The target is the DUF4890 domain-containing protein from Chitinophaga.

Target sequence: MVLKTKTRPAFLAAFLMLITFAASAQNKAILKDSTPEQLAKMQTEWMQEKLGLSTTQTAQVYDVNLQYARKNAPLLQSTAGKRSRFKKLKALQEEKLAALGKILDADQYKNYEALRKQMLNSIKESRK

Starting binder, a nanobody (both chains are numbered sequentially from their first residue): EVQLVESGGGLVQAGGSLRLSCVASGIGARLRFMAWYRQPPGNERDWVATIFLDKTYYADSVKGRFTVSRDNAKNTLYLQMNSLEPEDTATYYCWDGFNLIWGQGTLVTVSS

Predicted structure:
Amino acid sequence: MVLKTKTRPAFLAAFLMLITFAASAQNKAILKDSTPEQLAKMQTEWMQEKLGLSTTQTAQVYDVNLQYARKNAPLLQSTAGKRSRFKKLKALQEEKLAALGKILDADQYKNYEALRKQMLNSIKESRK
Amino acid sequence: EVQLVESGGGLVQAGGSLRLSCVASGIGARLRFMAWYRQPPGNERDWVATIFLDKTYYADSVKGRFTVSRDNAKNTLYLQMNSLEPEDTATYYCWDGFNLIWGQGTLVTVSS
């Protein structure tokens, strides 16, 4: 990691991870017309399958995903104040991770973080 | 493990139509986040169309001419391509955004 690290703004990668997308024509089209409910539904279904969520956990995760999709929406659709938007979206992501930590068990949480990193790496590679 | 197999490509005259199919198989196969991409000869892979949950999205270059759809009972994604132009010549790939998997591609050649 250290030897070949090329820093991308964590802002772009972190915020698109809420929706599991890179900044691409596809992702822009989806973000433009999708509702927070639709984004939360997709992310919750993904987490349910990949993490093995119980029925109770799935409902709780959906509520968290929806809450933060709603908070992120105006920031993702804005074109102004890149640095300010980055700070706000990063803070929201940290809050979301803390909320998920109360729902997910330790193994599920560890797997969630690993899958997020894997998704980001896959998106970076697909841009080539 | 999910696998994607495209079919339906071929040679067609400009102005013609083709329908591509992508059959998804295996455990975890879902048609919730699916897309078509294409790679013109000697060029990068370009996005064509997406189904995300119950909504469809299109690249500007194909909007109004192409329609993406799915049949969940058959685990099959479709791309109906109408009013084909020579610029639509490409290898068309199915993509599963849920599992991050590509198909092998199907060649479409549109002759003038």

No binding was measured for anything below: the structures and the effects of every mutation alike are computed predictions.

## Mutant 1: Y57->S

If Y57->S were tested, it should come out behind the best design so far, here the starting binder. Y57 sits in CDR2, where it lay against the target's A29, I30 and D33 and hydrogen-bonded to S34. S57 only grazed A29 and D33, and the bond to S34 was gone. Nearby, the binder's R32 took over the salt bridge to E49 that R30 had held, and W95 gained a hydrogen bond to S122. The likely reason for the predicted loss is size: serine is too small to replace the tyrosine ring's contacts. The starting binder was kept.

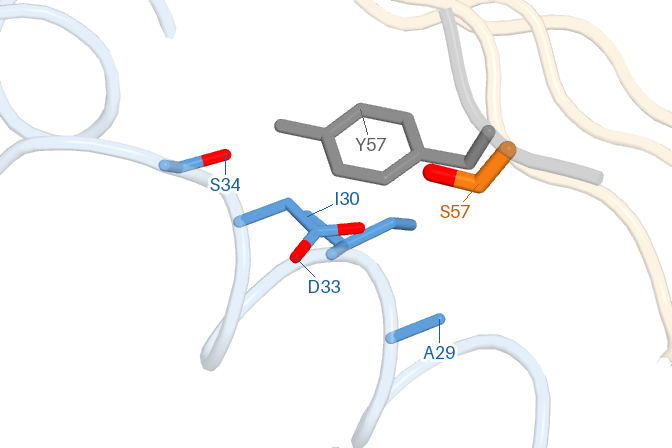
Y57->S in close-up, with the old side chain in gray, the new one in orange and the target's A29, I30, D33 and S34 in blue. Each close-up shows one of several predicted models, with close polar atoms joined by dashes; a bond that most other predictions lack is treated as absent in the text.

## Mutant 2: R30->N

In this model, R30->N appeared to leave the binder no better or worse at binding the target. R30, in CDR1, made a salt bridge with the target's E49. Asparagine carries no charge, so that bridge was lost and N30 merely brushed E49. W95 gained a hydrogen bond to S122. The level prediction suggests that R30's charge was not essential in this design. The mutation was not carried forward.

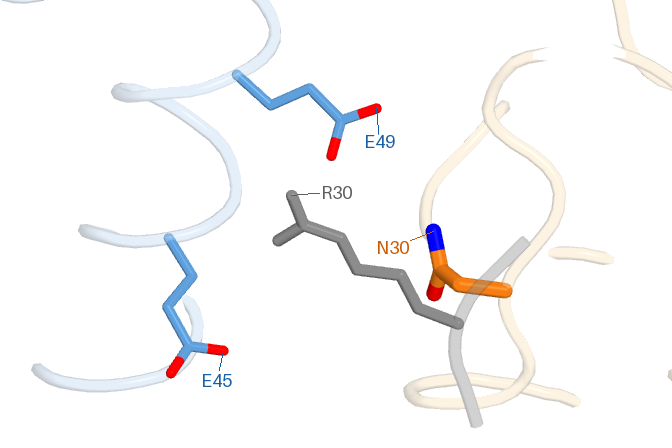
R30->N in close-up, with the target's E45 and E49.

## Mutant 3: R32->E + F33->L

The pair R32->E + F33->L appeared detrimental to binding in the prediction. Both residues are in CDR1. R32 formed a salt bridge with the target's E45, though it also sat near the like-charged K41; F33 covered Q26, I30 and M42. E32 instead faced E45 with the same negative charge, and L33 made only slight contact with I30. The whole binder shifted on the target, and W47, F52 and L53 each gave up a contact. Repulsion between E32 and E45 probably contributed, but the two mutations were not separated. The starting binder remained the reference.

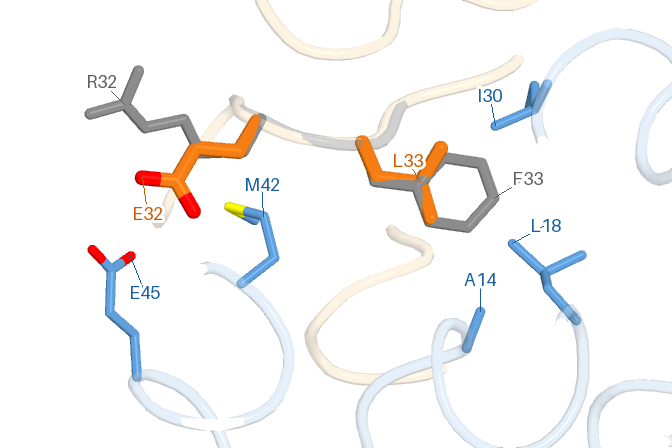
R32->E and F33->L, with the old binder laid onto the new pose and the target's A14, L18, I30, M42 and E45 shown.

## Mutant 4: G28->D + F52->K

G28->D + F52->K in the binder was expected to lower affinity for the target. G28, in CDR1, had touched E49 only lightly, and D28 made no steady contact. F52, in CDR2, had rested on the target's I30, L39 and M42; K52 kept only M42. There were gains elsewhere, including a salt bridge from K55 to D33, while R32 exchanged its E45 partner for E49. A charged lysine probably suits the nonpolar I30, L39 and M42 less well than phenylalanine did, although D28 may share the blame. Neither mutation was kept.

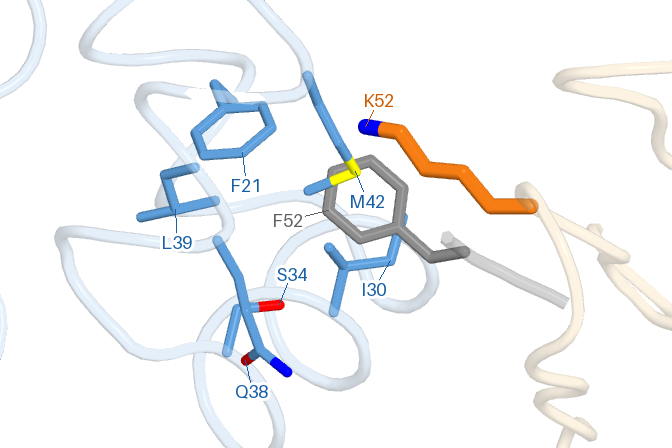
F52->K in close-up, with the target's F21, I30, S34, Q38, L39 and M42.

## Mutant 5: L53->F

By the model's reckoning, the L53->F mutant was as good a binder as the best design so far. L53, in CDR2, had touched the target's Q38 and M42; F53 kept M42 and exchanged Q38 for K41. K55 gained a salt bridge with D33, Y57 a hydrogen bond to D33, and W95 one to S122. Against that, W47 lost A29 and F52 lost L39. These gains and losses may have roughly cancelled. The starting binder stayed in place.

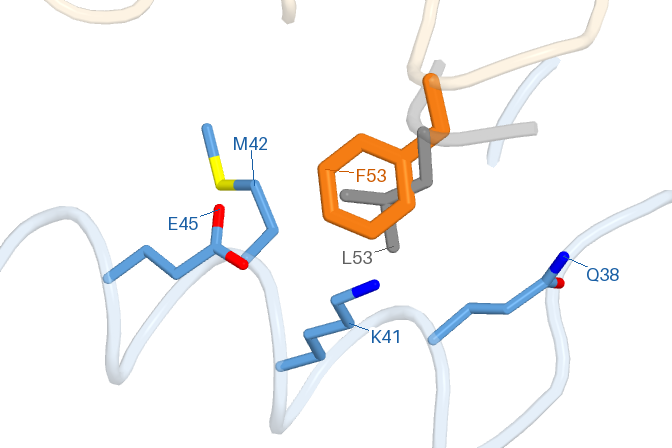
L53->F in close-up, with the target's Q38, K41, M42 and E45.

## Mutant 6: F98->Y

If F98->Y were tested, it should come out level with the best design so far. F98, in CDR3, lay across the target's M42, E45, W46 and E49. Y98 kept most of that surface, exchanging E45 for K50, and added a side-chain hydrogen bond to E49 and a backbone one to W46. K55 now paired with D33 through a salt bridge, while W47 lost A29. The new hydrogen bonds brought no predicted advantage, which suggests that polarity alone was not what this position lacked. The starting binder went forward unchanged.

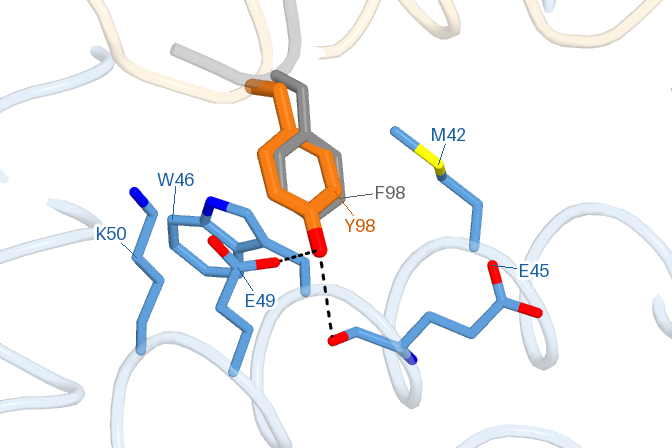
F98->Y in close-up, with the target's M42, E45, W46, E49 and K50.

## Mutant 7: G28->H + R32->Y

In this model, G28->H + R32->Y appeared to leave the binder worse at binding the target. H28 contacted E49 and hydrogen-bonded to it, where G28 had only skimmed it. Y32 lay against M42 and E45, but the arginine's salt bridge with E45 was gone. F33 also lost Q26, and W47 lost both A25 and A29. Losing a positive charge beside an acidic residue is a plausible cause, though the pair was tested only together. Both mutations were dropped.

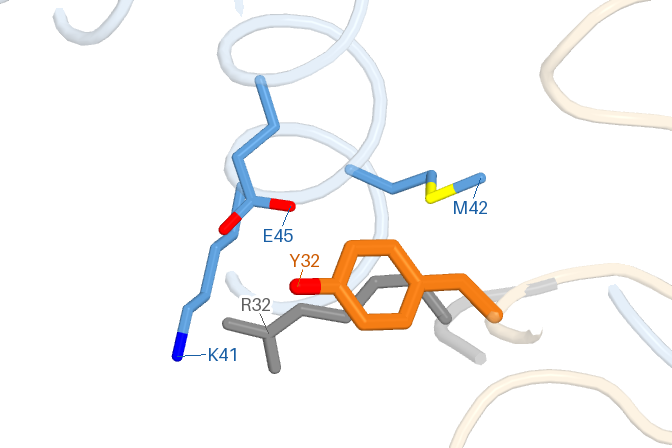
R32->Y in close-up, with the target's K41, M42 and E45.

## Mutant 8: W95->F + F98->Y

W95->F + F98->Y appeared detrimental to binding in the prediction. Both positions are in CDR3. W95 had made only light contact with the target's Q26, and F95 made none that was steady. Y98 hydrogen-bonded through its side chain to E49 and to the backbone of E45, and through its own backbone to W46, but it left M42. The binder shifted, and F33 lost Q26 and I30. F98->Y alone had been predicted level, so suspicion falls on W95->F or on the combination; W95's own few contacts don't explain the loss. The starting binder was retained.

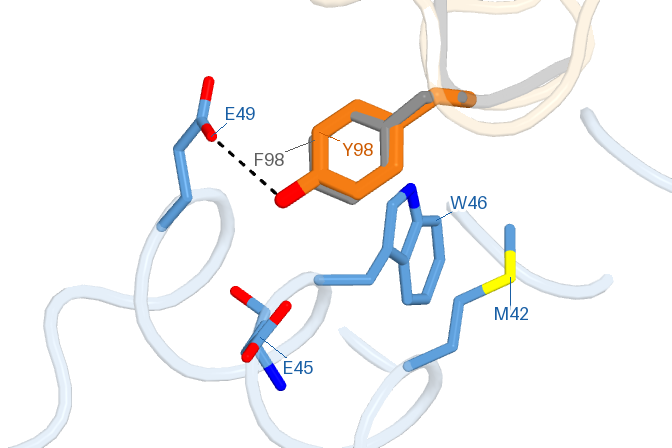
F98->Y in close-up, from the mutant that also carried W95->F, with the target's M42, E45, W46 and E49.

## Mutant 9: F52->M + F98->W

F52->M + F98->W in the binder was expected to raise affinity for the target. M52 held on to I30 and M42 and gave up L39. W98 covered E45, W46 and E49, with a side-chain hydrogen bond to E49 and a backbone one to W46. K55 gained a salt bridge with D33 and W95 a hydrogen bond to S122, while L53 lost Q38. Tryptophan's larger aromatic surface beside W46 may have helped, but the credit can't be divided between the two mutations. This mutant became the best design so far.

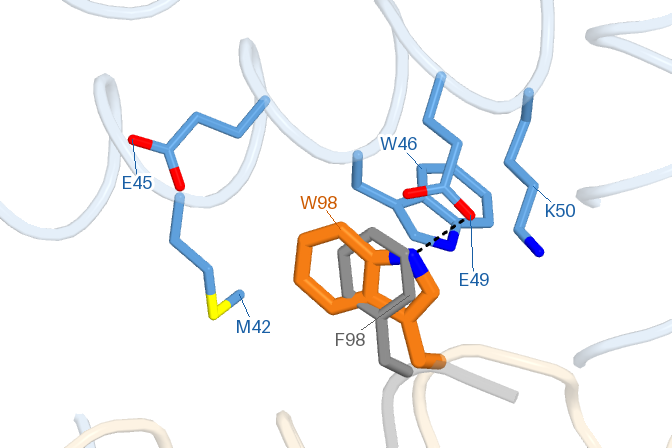
F98->W in close-up, with the target's M42, E45, W46, E49 and K50.

## Mutant 10: L53->F + L100->F

By the model's reckoning, the L53->F + L100->F mutant was a stronger binder than the best design so far. In that design L53 had no steady contact; F53 reached the target's M42 and E45. L100, in CDR3, had rested on Q118 and M119, and F100 added W46. Y57 also gained a hydrogen bond to D33. The larger aromatic side chains probably helped by covering more of the target. L53->F alone had been predicted level, but in a different background, so the shares remain uncertain. Both mutations were carried forward.

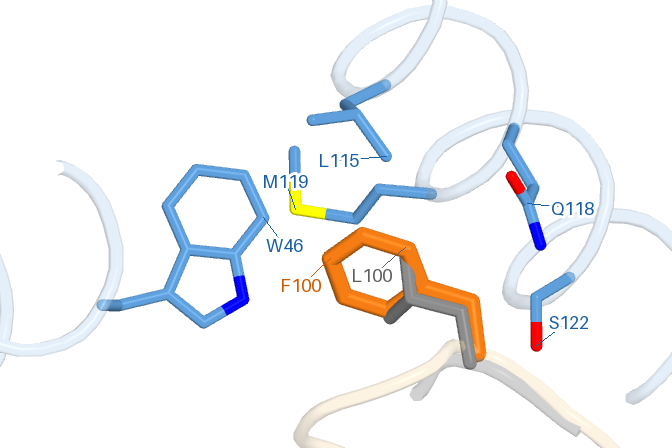
L100->F in close-up, with the target's W46, L115, Q118, M119 and S122.

## Mutant 11: G97->R

If G97->R were tested, it should come out ahead of the best design so far. G97, in CDR3, had no steady contact with the target. R97 lay against F21 and Q26 and hydrogen-bonded to Q26 and N27. F33 exchanged Q26 for M42, Y37 reached S126, and E44 met K128, while F53 lost E45. The likely reason is that a long, polar side chain could engage residues that glycine, having no side chain, could not. R97 joined the best design so far.

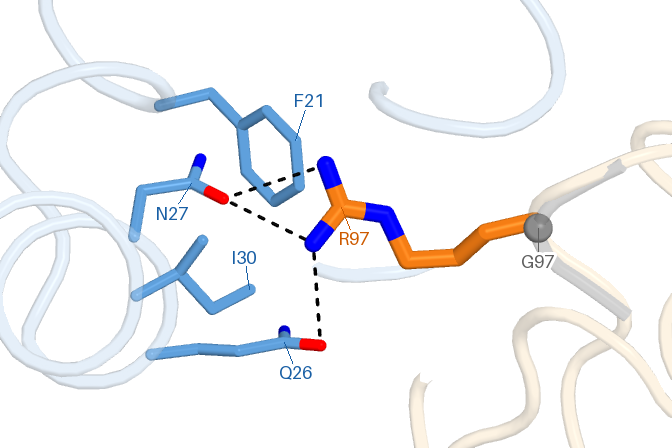
G97->R in close-up, with the target's F21, Q26, N27 and I30.

## Mutant 12: Y57->A

In this model, Y57->A appeared to leave the binder far worse at binding the target. Y57 now covered A29, I30 and D33 and hydrogen-bonded to D33. A57 kept only a light touch on A29. F33 lost I30 and M42, and K55 lost its salt bridge with D33; small gains by T50 and K55 did not make up for this. As with serine earlier, the small side chain probably left the tyrosine's place largely empty. Y57 was kept.

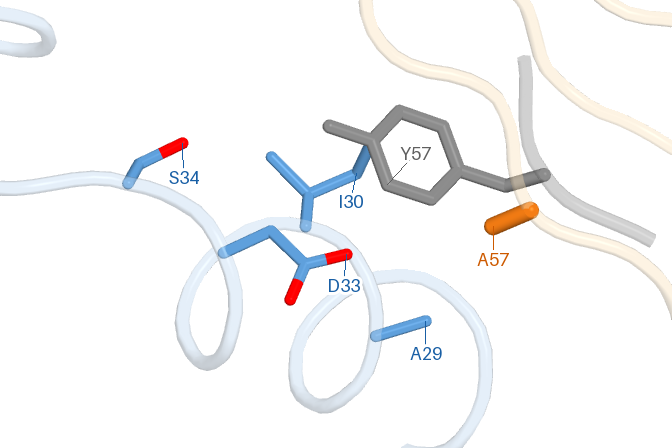
Y57->A in close-up, with the target's A29, I30, D33 and S34.

## Mutant 13: I101->L

I101->L appeared detrimental to binding in the prediction. I101, in CDR3, had touched Q118 and S122 only lightly, and L101 touched S122 alone. F53 regained E45 and F100 reached L115, which would look favorable. The contacts therefore don't explain the result. I101 was kept.

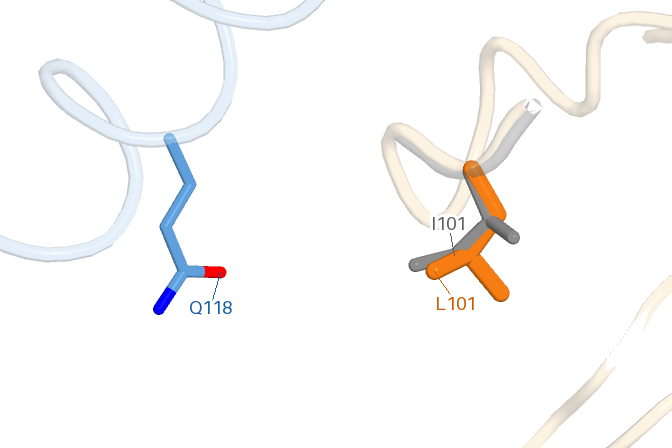
I101->L in close-up, with the target's Q118.

## Mutant 14: W98->F

W98->F in the binder was expected to lower affinity for the target by a large margin. W98 had covered E45 and W46, with a side-chain hydrogen bond to E49 and a backbone one to W46. F98 lay on W46, E49 and K50, with a single backbone hydrogen bond, to K50. F33 lost I30 and M42, and Q39 lost its hydrogen bond to the backbone of K128. Since tyrosine's bond to E49 had brought no predicted gain here, the tryptophan's greater size is the likelier part of what was missed. W98 was kept.

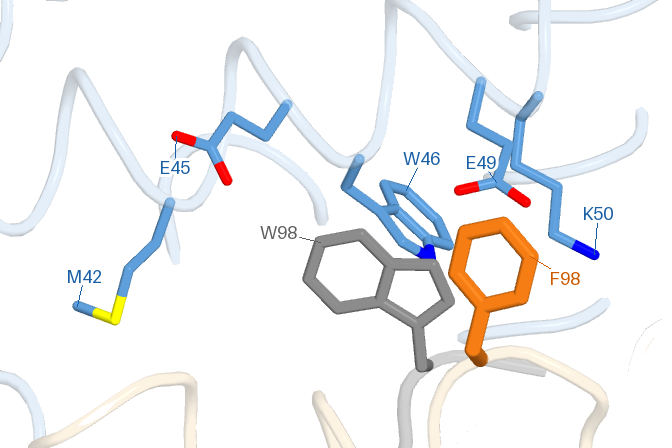
W98->F in close-up, with the target's M42, E45, W46, E49 and K50.

## Mutant 15: W98->F + F100->L

By the model's reckoning, the W98->F + F100->L mutant was a far weaker binder than the best design so far. F98 again lay on W46, E49 and K50. L100 kept Q118 and M119 but lost W46, along with a backbone hydrogen bond to S122. The framework residue R45 lost its salt bridge with E125. W98->F alone had already brought a large predicted loss, so it may account for much of this one; the share of F100->L is unclear. Neither mutation was kept.

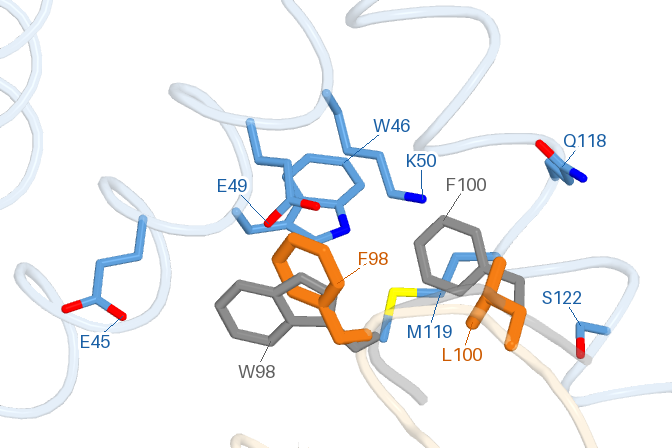
W98->F and F100->L in close-up, with the target's E45, W46, E49, K50, Q118, M119 and S122.

## Mutant 16: A35->V + W95->F

If A35->V + W95->F were tested, it should come out behind the best design so far. V35, in CDR1, made fuller contact with Q26 than A35 had. W95 had by now settled against F21, S122, I123 and S126, with a hydrogen bond to S122; F95 kept only its contact with S122. R45 also lost its salt bridge with E125. Phenylalanine is smaller and its side chain can't form that hydrogen bond, a plausible cause, though A35->V was not tested alone. The best design so far was unchanged.

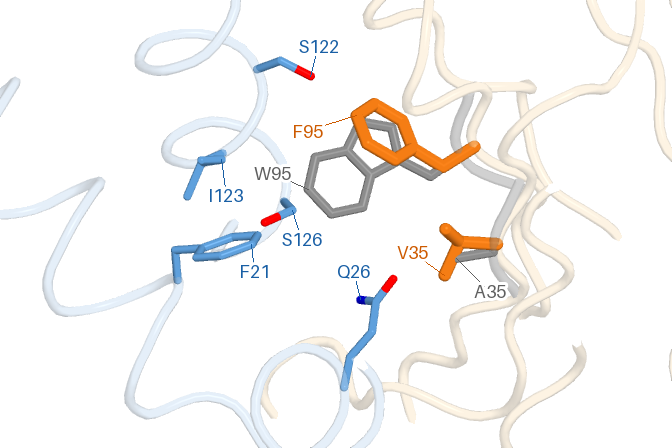
A35->V and W95->F in close-up, with the target's F21, Q26, S122, I123 and S126.

## Mutant 17: R32->A + R97->K

In this model, R32->A + R97->K appeared to leave the binder worse at binding the target. R32 had formed a salt bridge with E49, and A32 made no steady contact. R97's contacts with F21, Q26 and N27 shrank to a light touch of K97 on Q26. R30 partly compensated, with salt bridges to E45 and E49, but W95 lost F21, and Y37 and W102 each lost a hydrogen bond. Alanine's missing charge and lysine's poorer contacts may both have mattered. Both arginines stayed.

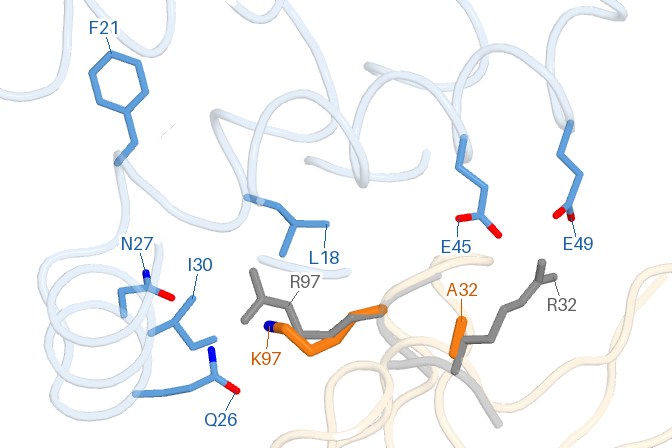
R32->A and R97->K in close-up, with the target's L18, F21, Q26, N27, I30, E45 and E49.

## The overall best

The G97->R mutant finished as the overall best, predicted to bind far better than the starting binder. It carried F52->M, L53->F, G97->R, F98->W and L100->F.

Final binder: EVQLVESGGGLVQAGGSLRLSCVASGIGARLRFMAWYRQPPGNERDWVATIMFDKTYYADSVKGRFTVSRDNAKNTLYLQMNSLEPEDTATYYCWDRWNFIWGQGTLVTVSS

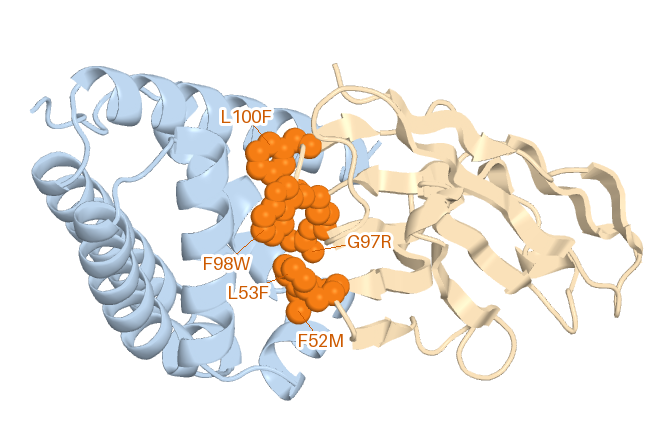
The whole final complex, with the target in pale blue, the binder in pale orange and the side chains that differ from the start as orange spheres.

## What this target wants from a binder

The predictions favored a broad aromatic surface with well-placed polar and charged groups around it. Position 57 called for tyrosine against A29, I30 and D33: serine was predicted worse, and alanine far worse. Position 98 favored tryptophan beside E45 and W46. Phenylalanine there cost a great deal in the later design, and tyrosine was no better than phenylalanine in the starting one.

W95 looked worth keeping near F21 and S122, since both mutants with phenylalanine there were predicted worse, though each carried a second mutation. Phenylalanine at 100, against W46, Q118 and M119, was favored more tentatively, because it was never tested alone. At 53, phenylalanine was level by itself and part of a predicted gain alongside F100. Position 52 seemed to want a nonpolar side chain near I30 and M42: methionine arrived in a favorable pair, lysine in an unfavorable one.

Arginine at 97 had the clearest support of any added polar group, reaching F21, Q26 and N27. Arginine at 32 suited the acidic E45 and E49; glutamate, tyrosine and alanine there all appeared in losing mutants, but always in company. R30 seemed more replaceable, at least in the starting design.

The predictions advise against small side chains at 57, a negative charge facing E45, and trimming W98. They also favored isoleucine over leucine at 101, for reasons the contacts don't reveal.